# Designing a minibinder against the loops of a MobB domain

How do you get a helical binder to grip a site made mostly of loops, where lysines and arginines sit among exposed backbone groups and a few nonpolar side chains? Any polar group buried there gives up water and needs a partner in return. The target here is a Flavobacterium protein containing a molybdopterin-guanine dinucleotide biosynthesis protein B (MobB) domain, and the binder has 92 residues.

Target sequence: MKYIIVKGAKSAGKSETINEVCRRLKPESISKVYFTEAGKIHLQKLFSTSDLSDGTYIITVRKKNILLVSGAPTQQRLSITTILESVNNLNMSPDFAIIAMRGLEKLKNFSTAKELERFGKCIYETKIWRIPSHKYNLTEEWNKRISYLTAITLHNIT

Starting binder: QNFDNLTPEEIKAKIKELEKIRKEYVKELRKAVKETNDESVVSKLYRELSDSFKALSPGEAFEEVEDDFEDEMDALFDEFFKKVDAAEAANQ

Folding the sequences together gives this model.
Amino acid sequence: MKYIIVKGAKSAGKSETINEVCRRLKPESISKVYFTEAGKIHLQKLFSTSDLSDGTYIITVRKKNILLVSGAPTQQRLSITTILESVNNLNMSPDFAIIAMRGLEKLKNFSTAKELERFGKCIYETKIWRIPSHKYNLTEEWNKRISYLTAITLHNIT
Amino acid sequence: QNFDNLTPEEIKAKIKELEKIRKEYVKELRKAVKETNDESVVSKLYRELSDSFKALSPGEAFEEVEDDFEDEMDALFDEFFKKVDAAEAANQ
């Protein structure tokens, strides 16, 4: 599995960035991944990209499965190992992933970047900072960020 | 200038220094947030202080203090937008 890491502070726009990349990819399907207290997972199909939030999603683009972890593992309180092992156990092994994370993970037993090394290869890692604009999503800086991440993703699934 | 060979003690001392600078920069942005409704002024100050803090905190050893800085600055920026939105609504 090839993957991208999007690092940033709480309000840097990690989930907004990953969710907009999802919209630009125009996925054939979107499923939200839910984790129960018993460690079981459930998939809920989404019919609109407007329902994307700070979660974990499996999307299909050009017959490839992409894992989106738009809420950082520390924010979701789910290790990336737990997420990937659970998805793999459902025979939905992702071909590509885009994972949000904090720059330093304060919560005990989280080491997202190191954990990911067991599942694949990091092809791009970027730290994002908040775009200090009320209409951040209308800025050239935003458009360049989203276009670049979308292009890397498409290149690596085709 | 070169942070690759810092001892654990030097890292701790640098983190303490950065915590002081963080408090000073947050106070500076808070003052601007209170004094103006001009987004261009507040946005420019945000970028200047953030760029300065990045330059003072290079490397993985300082990522936590950098994230703490960003969290505080971003909260002030959210406060600014709430103030500007409230002022606009009152002007309707």
């Amino acid at each position: 599995m090839k993957y991208i890491i999007v690092k940033g502070a709480k309000s840097a726009g990690k989930s907004e960035t990953i969710n907009e990349v999802c919209r630009r990819l125009k996925p054939e399907s979107i499923s939200k991944v839910y984790f129960t207290e018993a460690g079981k997972i459930h998939l809920q199909k989404l019919f609109s990209t407007s329902d994307l939030s700070d979660g974990t999603y499996i999307i299909t683009v050009r017959k490839k499965n992409i894992l989106l972890v738009s809420g950082a593992p520390t924010q979701q309180r789910l290790s990336i190992t737990t997420i990937l092992e659970s998805v793999n156990n459902l025979n939905m092994s992702p071909d590509f992933a885009i994972i949000a994370m904090r720059g330093l993970e304060k919560l005990k037993n989280f080491s997202t970047a190191k954990e990911l090394e067991r599942f694949g290869k990091c092809i791009y890692e970027t730290k994002i900072w908040r775009i200090p604009s009320h209409k951040y999503n209308l800025t050239e800086e935003w458009n360049k960020r989203i276009s670049y991440l979308t292009a890397i993703t498409l290149h690596n699934i085709t | 200038q070169n942070f690759d060979n810092l001892t654990p003690e030097e890292i701790k001392a640098k983190i303490k220094e950065l915590e002081k600078i963080r408090k000073e920069y947050v106070k500076e942005l808070r003052k601007a947030v209170k004094e103006t409704n001009d987004e261009s002024v507040v946005s420019k100050l945000y970028r200047e202080l953030s760029d300065s803090f990045k330059a003072l905190s290079p490397g993985e050893a300082f990522e936590e203090v950098e994230d703490d800085f960003e969290d505080e600055m971003d909260a002030l920026f959210d406060e600014f937008f709430k103030k500007v939105d409230a002022a606009e609504a009152a002007n309707q």

All structures and changes in binding below are computed, and none has been checked by experiment.

At the start, binder helix 2 runs along the target loop from Trp129 to His134. Helix 3 meets that loop too, and also reaches target Lys127 and the loops around Lys10 and Arg102. Each mutant is made from, and compared with, the best design so far, which I call the parent.

## Around target Pro132 and His134

With F81L, predicted affinity for the target rises above the parent's. Binder Phe81, on helix 3, lies against target Ser133 and His134, while leucine touches only His134. Binder Phe77 shifts from target Arg130 to Ser133, binder Glu39 settles against His134, and binder Asp67 gains a hydrogen bond to the backbone of target Leu104. A smaller nonpolar group may let the helices seat better. This mutant becomes the parent.

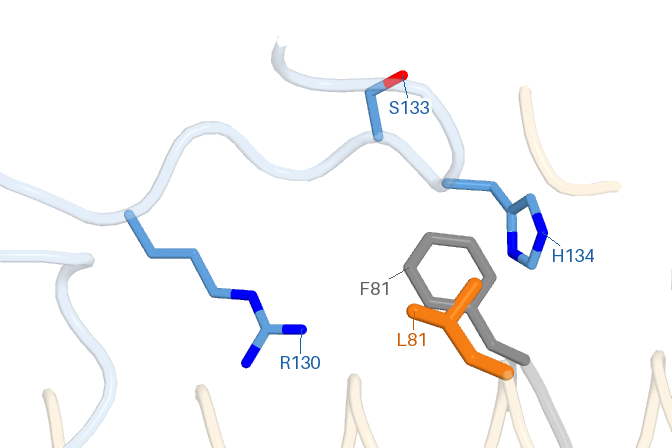
F81L beside target Arg130, Ser133 and His134, with the old side chain gray, the new one orange and target residues blue. Only one of the repeated predictions is pictured each time, with dashes for its possible hydrogen bonds; the description keeps to bonds found in a majority of the models.

If R47P and E66R are made, binding is likely to be far poorer. In the parent, binder Arg47 rests on target Pro132 and pairs with Glu141, while binder Glu66 rests on target Trp129 and pairs with Lys127. The mutant cannot be placed reliably on the target, so there are no new contacts to read. Proline probably disrupts helix 2, and arginine would face a like charge, but the two effects cannot be separated. Both swaps are dropped.

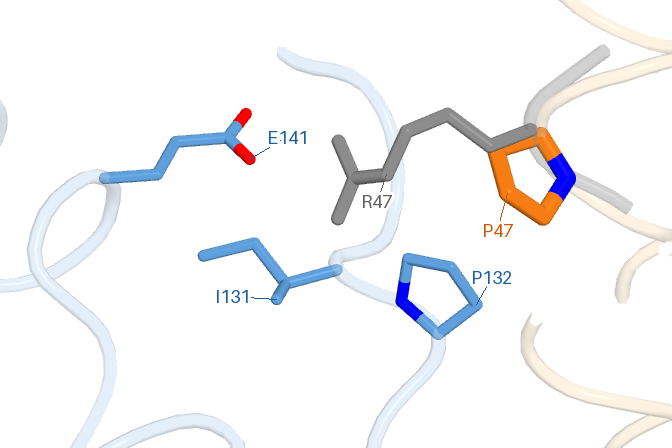
R47P with target Ile131, Pro132 and Glu141.

Should F77I be made, recognition of the target is expected to deteriorate. The ring of binder Phe77, on helix 3, covers target Pro132 and Ser133, whereas isoleucine contacts Arg130 and Pro132. Binder Arg47 also comes off Pro132 and binder Asp67 loses a salt bridge to target Lys127, although binder Asp85 gains a hydrogen bond to target His134. A flat ring seems to fit this loop better than a branched chain, and Phe77 stays.

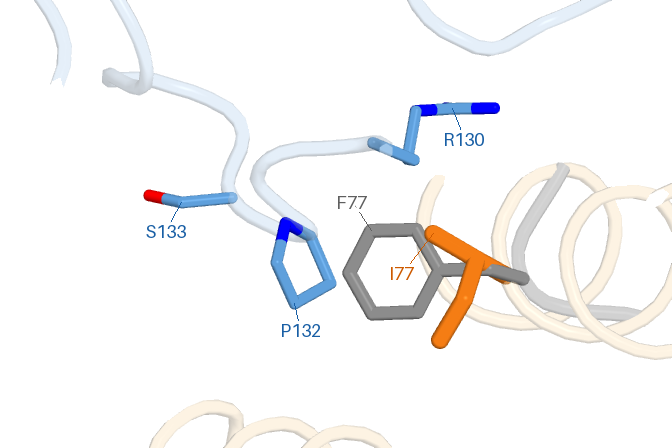
F77I with target Arg130, Pro132 and Ser133.

The E39Q mutant is modelled as a far worse binder than the parent. Binder Glu39, on helix 2, leans on target His134 and hydrogen-bonds to its backbone. Glutamine keeps the packing but loses the bond, and binder Phe77 slips off target Ser133. The two side chains are nearly the same size, so the likely explanation is that a carboxylate is the stronger acceptor for a backbone NH. The parent is unchanged.

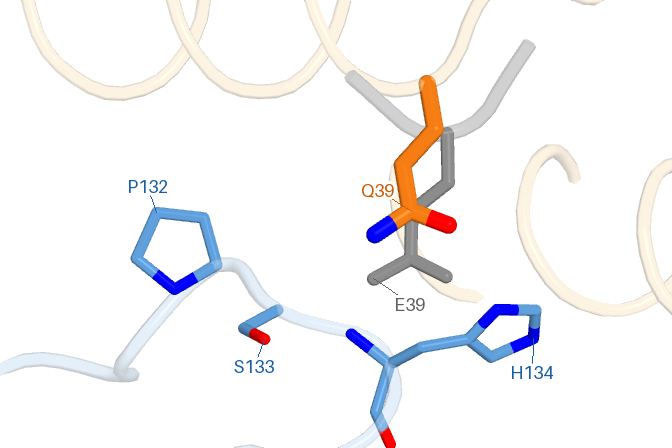
E39Q with target Pro132, Ser133 and His134.

## The target's Arg102 loop and Lys127 strand

Together, E63Q and D67E are predicted to improve binding. On helix 3, binder Glu63 has a salt bridge to target Lys7, which Gln63 trades for packing on target Gly103 and a hydrogen bond to its backbone. In this parent, binder Asp67 bonds to the backbone of target Leu104 and pairs with Lys127. Glu67 keeps the Leu104 bond, pairs with target Arg102 instead, and both touches Gly103 and bonds to its backbone.

The extra methylene plausibly lets the carboxylate nestle into the loop, though neither swap is tested alone. Both are carried forward.

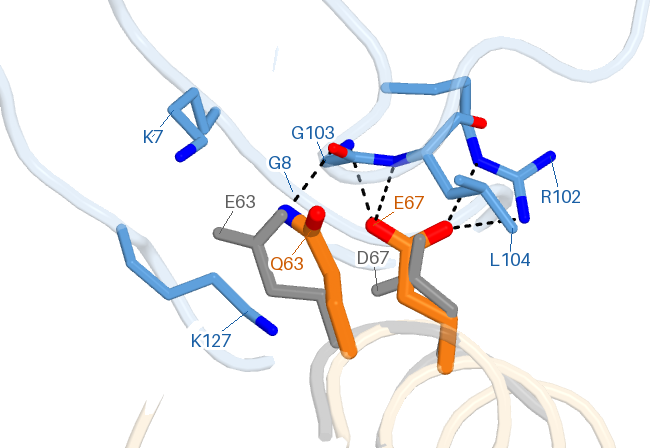
D67E and E63Q with target Lys7, Arg102, Gly103, Leu104 and Lys127.

After Y46I and E70Q, computed affinity stays about level with the parent's. Binder residue 46, on helix 2, touches target Pro132 as either tyrosine or isoleucine. On helix 3, binder Gln70 lies against target Ala9 and Trp129 as Glu70 does, but lacks its salt bridge to Lys127. That bridge may be dispensable when the packing survives, unless the swaps offset each other. Neither is kept.

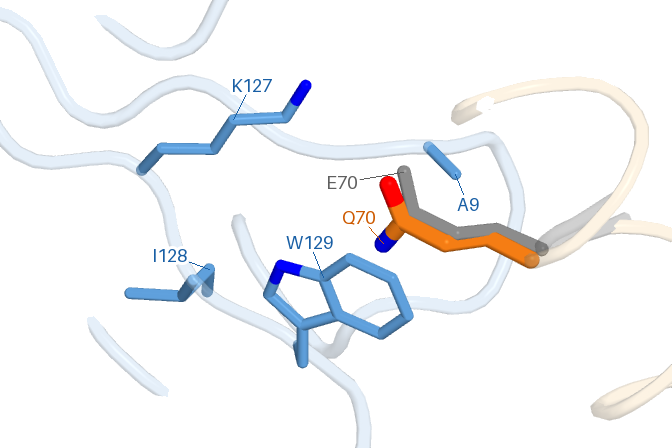
E70Q with target Ala9, Lys127 and Trp129.

## Target His134 and Gly103

If L81K is made, binding is likely to be poorer. Binder residue 81 touches target His134 either way, so the contacts do not explain the loss. One possibility is that a positive charge is unwelcome in a partly covered spot on this basic surface. Leu81 stays.

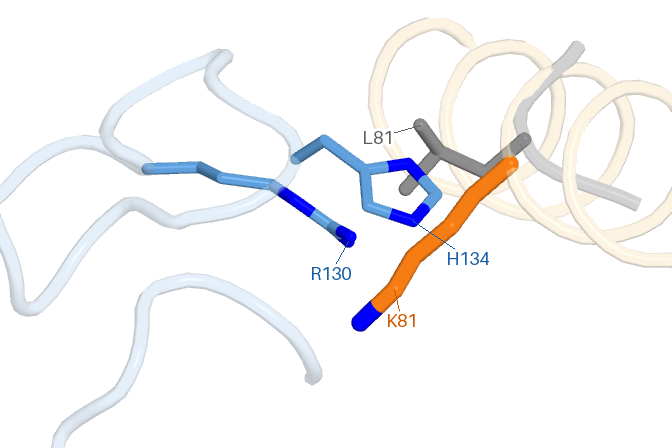
L81K with target Arg130 and His134.

With E39K, recognition is predicted to deteriorate. Binder Lys39 still touches target His134, but loses glutamate's backbone hydrogen bond there and its contact with target Ser133. Lysine's side chain cannot accept that bond, which fits the reading of E39Q. The penalty is milder than for glutamine, albeit in a different parent, so charge alone is unlikely to set its size. Glu39 is retained.

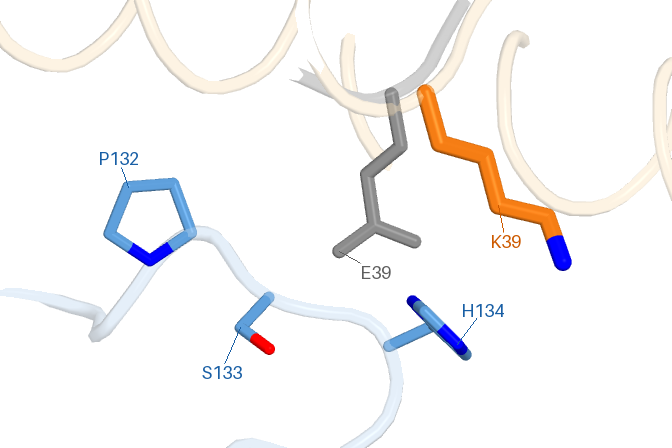
E39K with target Pro132, Ser133 and His134.

The mutant carrying E67A and L81M is computed to be a worse binder than the parent. Alanine holds none of binder Glu67's contacts with target Arg102, Gly103 and Leu104. Binder Gln63 also lets go of Gly103, and binder Asp71 loses its bond to the backbone of target Lys10. On helix 2, Glu39 gains a hydrogen bond to target His134 and Ser43 a contact with target Pro132. Since binder Met81 touches His134 as leucine does, I suspect the alanine, but cannot clear the methionine. Both are discarded.

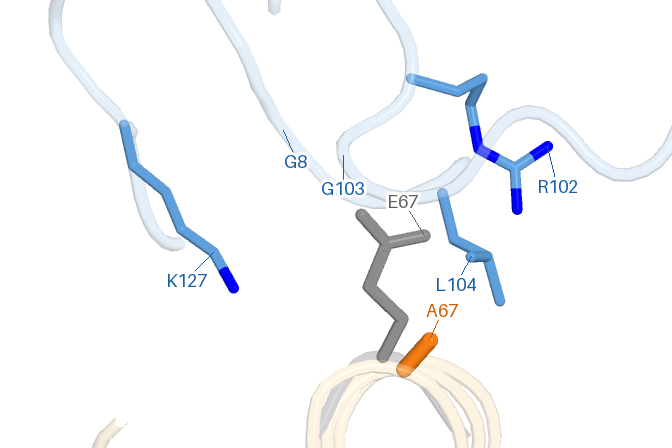
E67A with target Arg102, Gly103 and Leu104.

## Binder helix 2 along target Trp129 to His134

S43W with D85S is predicted to weaken binding greatly. The small hydroxyl of binder Ser43 hydrogen-bonds to the backbone of target Pro132. Tryptophan gives up that bond and spreads over target Pro132, Ser133 and His134, while binder Glu39 loses its whole hold on the loop. Binder Asp85 only grazes His134, and Ser85 has no lasting contact. The likeliest story is that the indole crowds out Glu39, though the pairing leaves this unproven. Neither swap is kept.

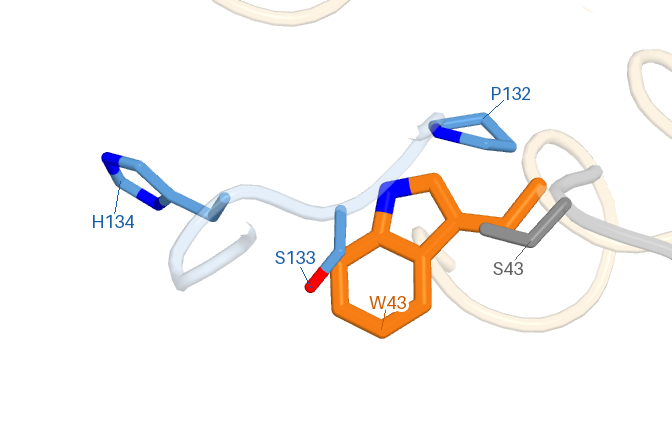
S43W with target Pro132, Ser133 and His134.

Following Y46H, modelled affinity increases over the parent's. Binder His46 sits on target Pro132 just as tyrosine does. The only other differences are losses: binder Glu39 leaves target Ser133, and binder Asp74 leaves target Ser11. The smaller ring may be easier to accommodate, but the contacts do not account for the gain. His46 joins the parent.

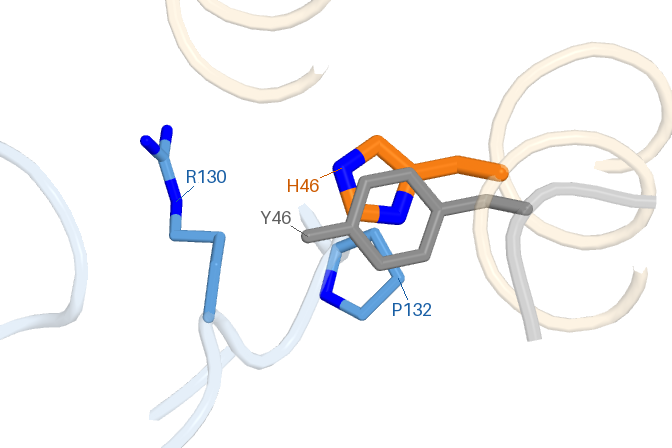
Y46H with target Arg130 and Pro132.

If S50V and D85Q are made, binding is likely to be comparable. Binder residue 50 meets target Trp129 as serine or valine, and binder residue 85 has no consistent partner in either form. Binder Phe69 loses its contact with Trp129, so valine's added nonpolar surface may simply replace what a neighbor supplies. The parent stays.

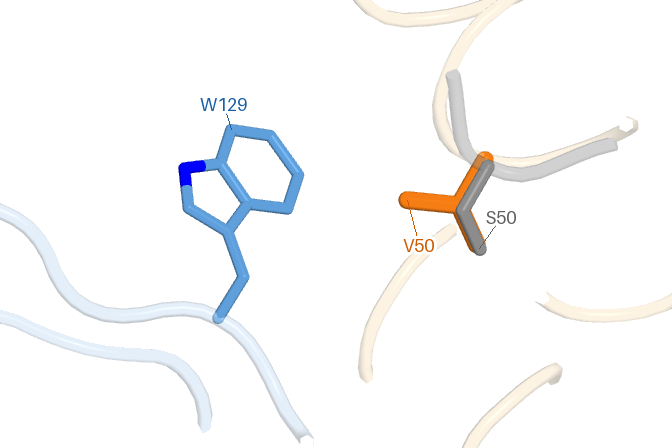
S50V with target Trp129.

Should R47K and S50T be made, recognition is expected to continue essentially unaltered. Binder Lys47 lacks arginine's salt bridge to target Glu141 and only brushes Pro132. Binder Thr50 keeps serine's contact with target Trp129, while binder Phe69 again loses its own. The Glu141 bridge therefore looks dispensable, and its loss alone probably does not explain the R47P and E66R result. These swaps are not adopted.

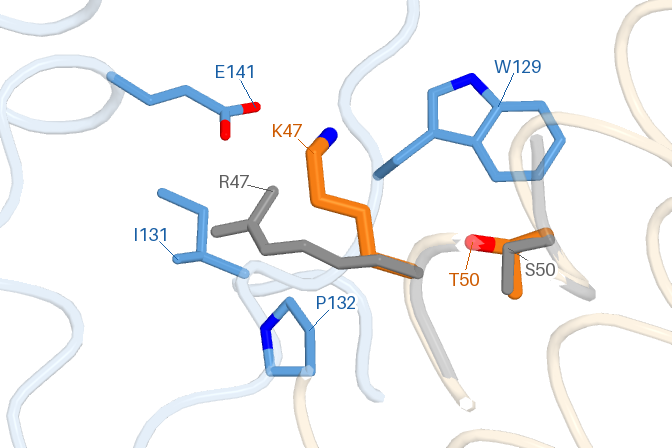
R47K and S50T with target Trp129, Pro132 and Glu141.

## Binder helix 3 across the middle of the site

E66Q with D74N is predicted to improve binding. Binder Gln66 stays on target Trp129 and replaces glutamate's salt bridge to Lys127 with a hydrogen bond. Binder Asp74 touches only target Arg130, whereas Asn74 also touches target Ser11 and bonds to the backbone of Lys10. In addition, binder His46 reaches Arg130 and binder Asp78 hydrogen-bonds to Ser11.

Amides can donate as well as accept hydrogen bonds, and they may ease repulsion along this very acidic helix. The credit belongs to the pair, and both enter the parent.

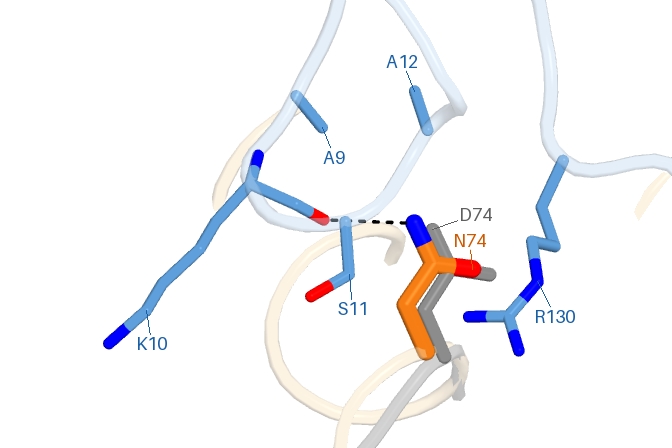
D74N with target Lys10, Ser11 and Arg130.

With Q63H, predicted affinity is roughly maintained. Binder Gln63 lies against target Gly103 and Leu104 and bonds to the Gly103 backbone, while histidine makes no persistent contact. Binder Glu67 gains packing on target Ala9 and Arg102, which may compensate, or position 63 may contribute little directly. Gln63 stays.

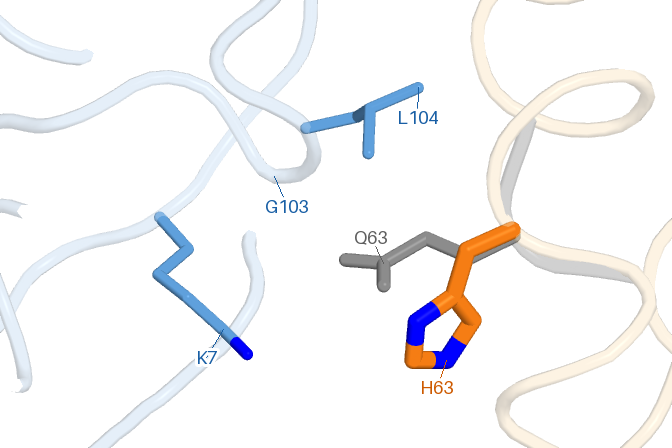
Q63H with target Lys7, Gly103 and Leu104.

If E39D and E70D are made, binding is likely to be poorer. Each swap keeps the charge and removes a methylene. Binder Asp39 preserves glutamate's packing and backbone bond at target His134. Binder Asp70, however, loses the salt bridge to target Lys127 and scarcely reaches Ala9 and Trp129. Binder Ser50 and Gln66 also come off Trp129, and Gln66 loses Lys127, although binder Glu67 picks up Ala9. This suggests too little reach at position 70, without isolating it. Both swaps are dropped.

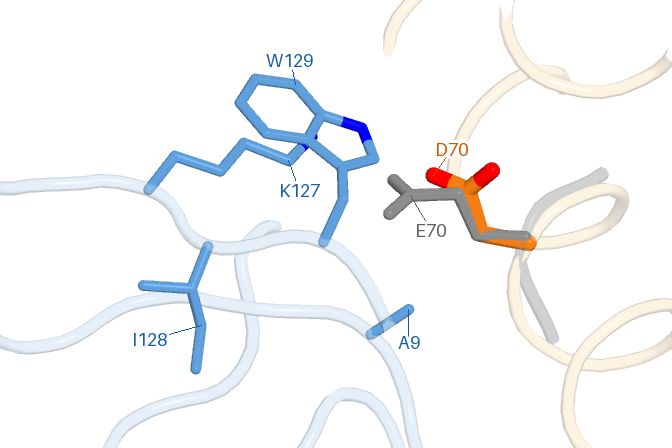
E70D with target Ala9, Lys127 and Trp129.

Should S43V and E70M be made, recognition is predicted to deteriorate sharply. Binder Val43 touches target Pro132 but has no hydroxyl to make serine's backbone bond. Binder Met70 keeps target Trp129 while losing Ala9 and Lys127. Binder Ser50 leaves Trp129, and binder Glu67 loses its bond to target Leu104 while gaining contact with Ala9. A new hydrogen bond from binder Asp85 to target His134 does not make up the difference. Either swap could leave polar target groups covered but unpaired, and neither is kept.

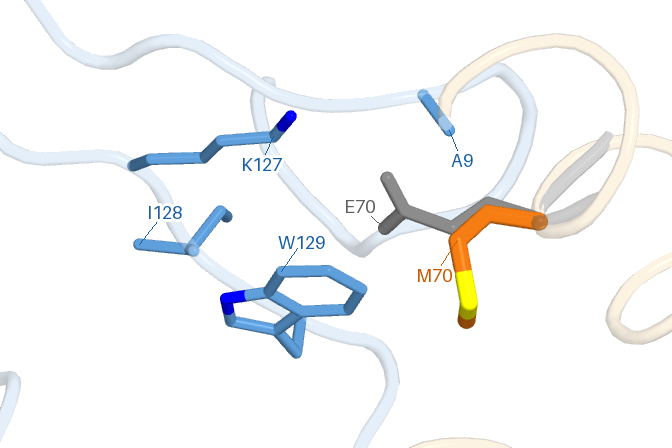
E70M with target Ala9, Lys127 and Trp129.

## The interface as a whole

The best design overall carries Y46H, E63Q, E66Q, D67E, D74N and F81L, and is predicted to bind far better than the starting binder, with a confidently modelled interface.

Final binder: QNFDNLTPEEIKAKIKELEKIRKEYVKELRKAVKETNDESVVSKLHRELSDSFKALSPGEAFQEVQEDFEDEMNALFDEFLKKVDAAEAANQ

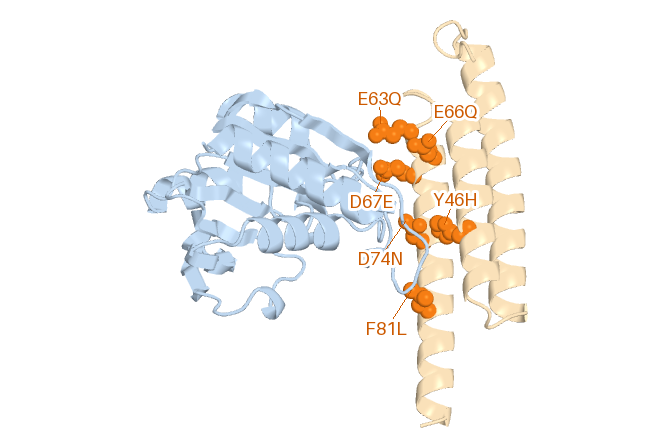
The whole final complex, with the target pale blue, the binder pale orange and side chains that differ from the start as orange spheres.

The predictions favor polar side chains that reach the backbone of the target's loops. On binder helix 2, that means a carboxylate at 39 for target His134 and a small hydroxyl at 43 for target Pro132. On helix 3, it means Glu67 for the target's Arg102 to Leu104 loop, and Asn74 for target Lys10, accompanied by binder Gln66. Of these positions, only 39 is tested by single swaps.

For packing, they favor binder His46 and Phe77 around target Pro132, binder Leu81 on target His134, and a polar side chain of glutamate's length at 70, against target Ala9 and Trp129. Binder positions 50, 63 and 85 appear more forgiving, as does lysine at 47. Basic as the site is, not every salt bridge seems to be needed.

They argue against glutamine or lysine at binder position 39, isoleucine at 77 and lysine at 81. On the less certain evidence of paired swaps, they also disfavor larger nonpolar groups at 43, alanine at 67, aspartate or methionine at 70, proline within helix 2 and a positive charge facing target Lys127.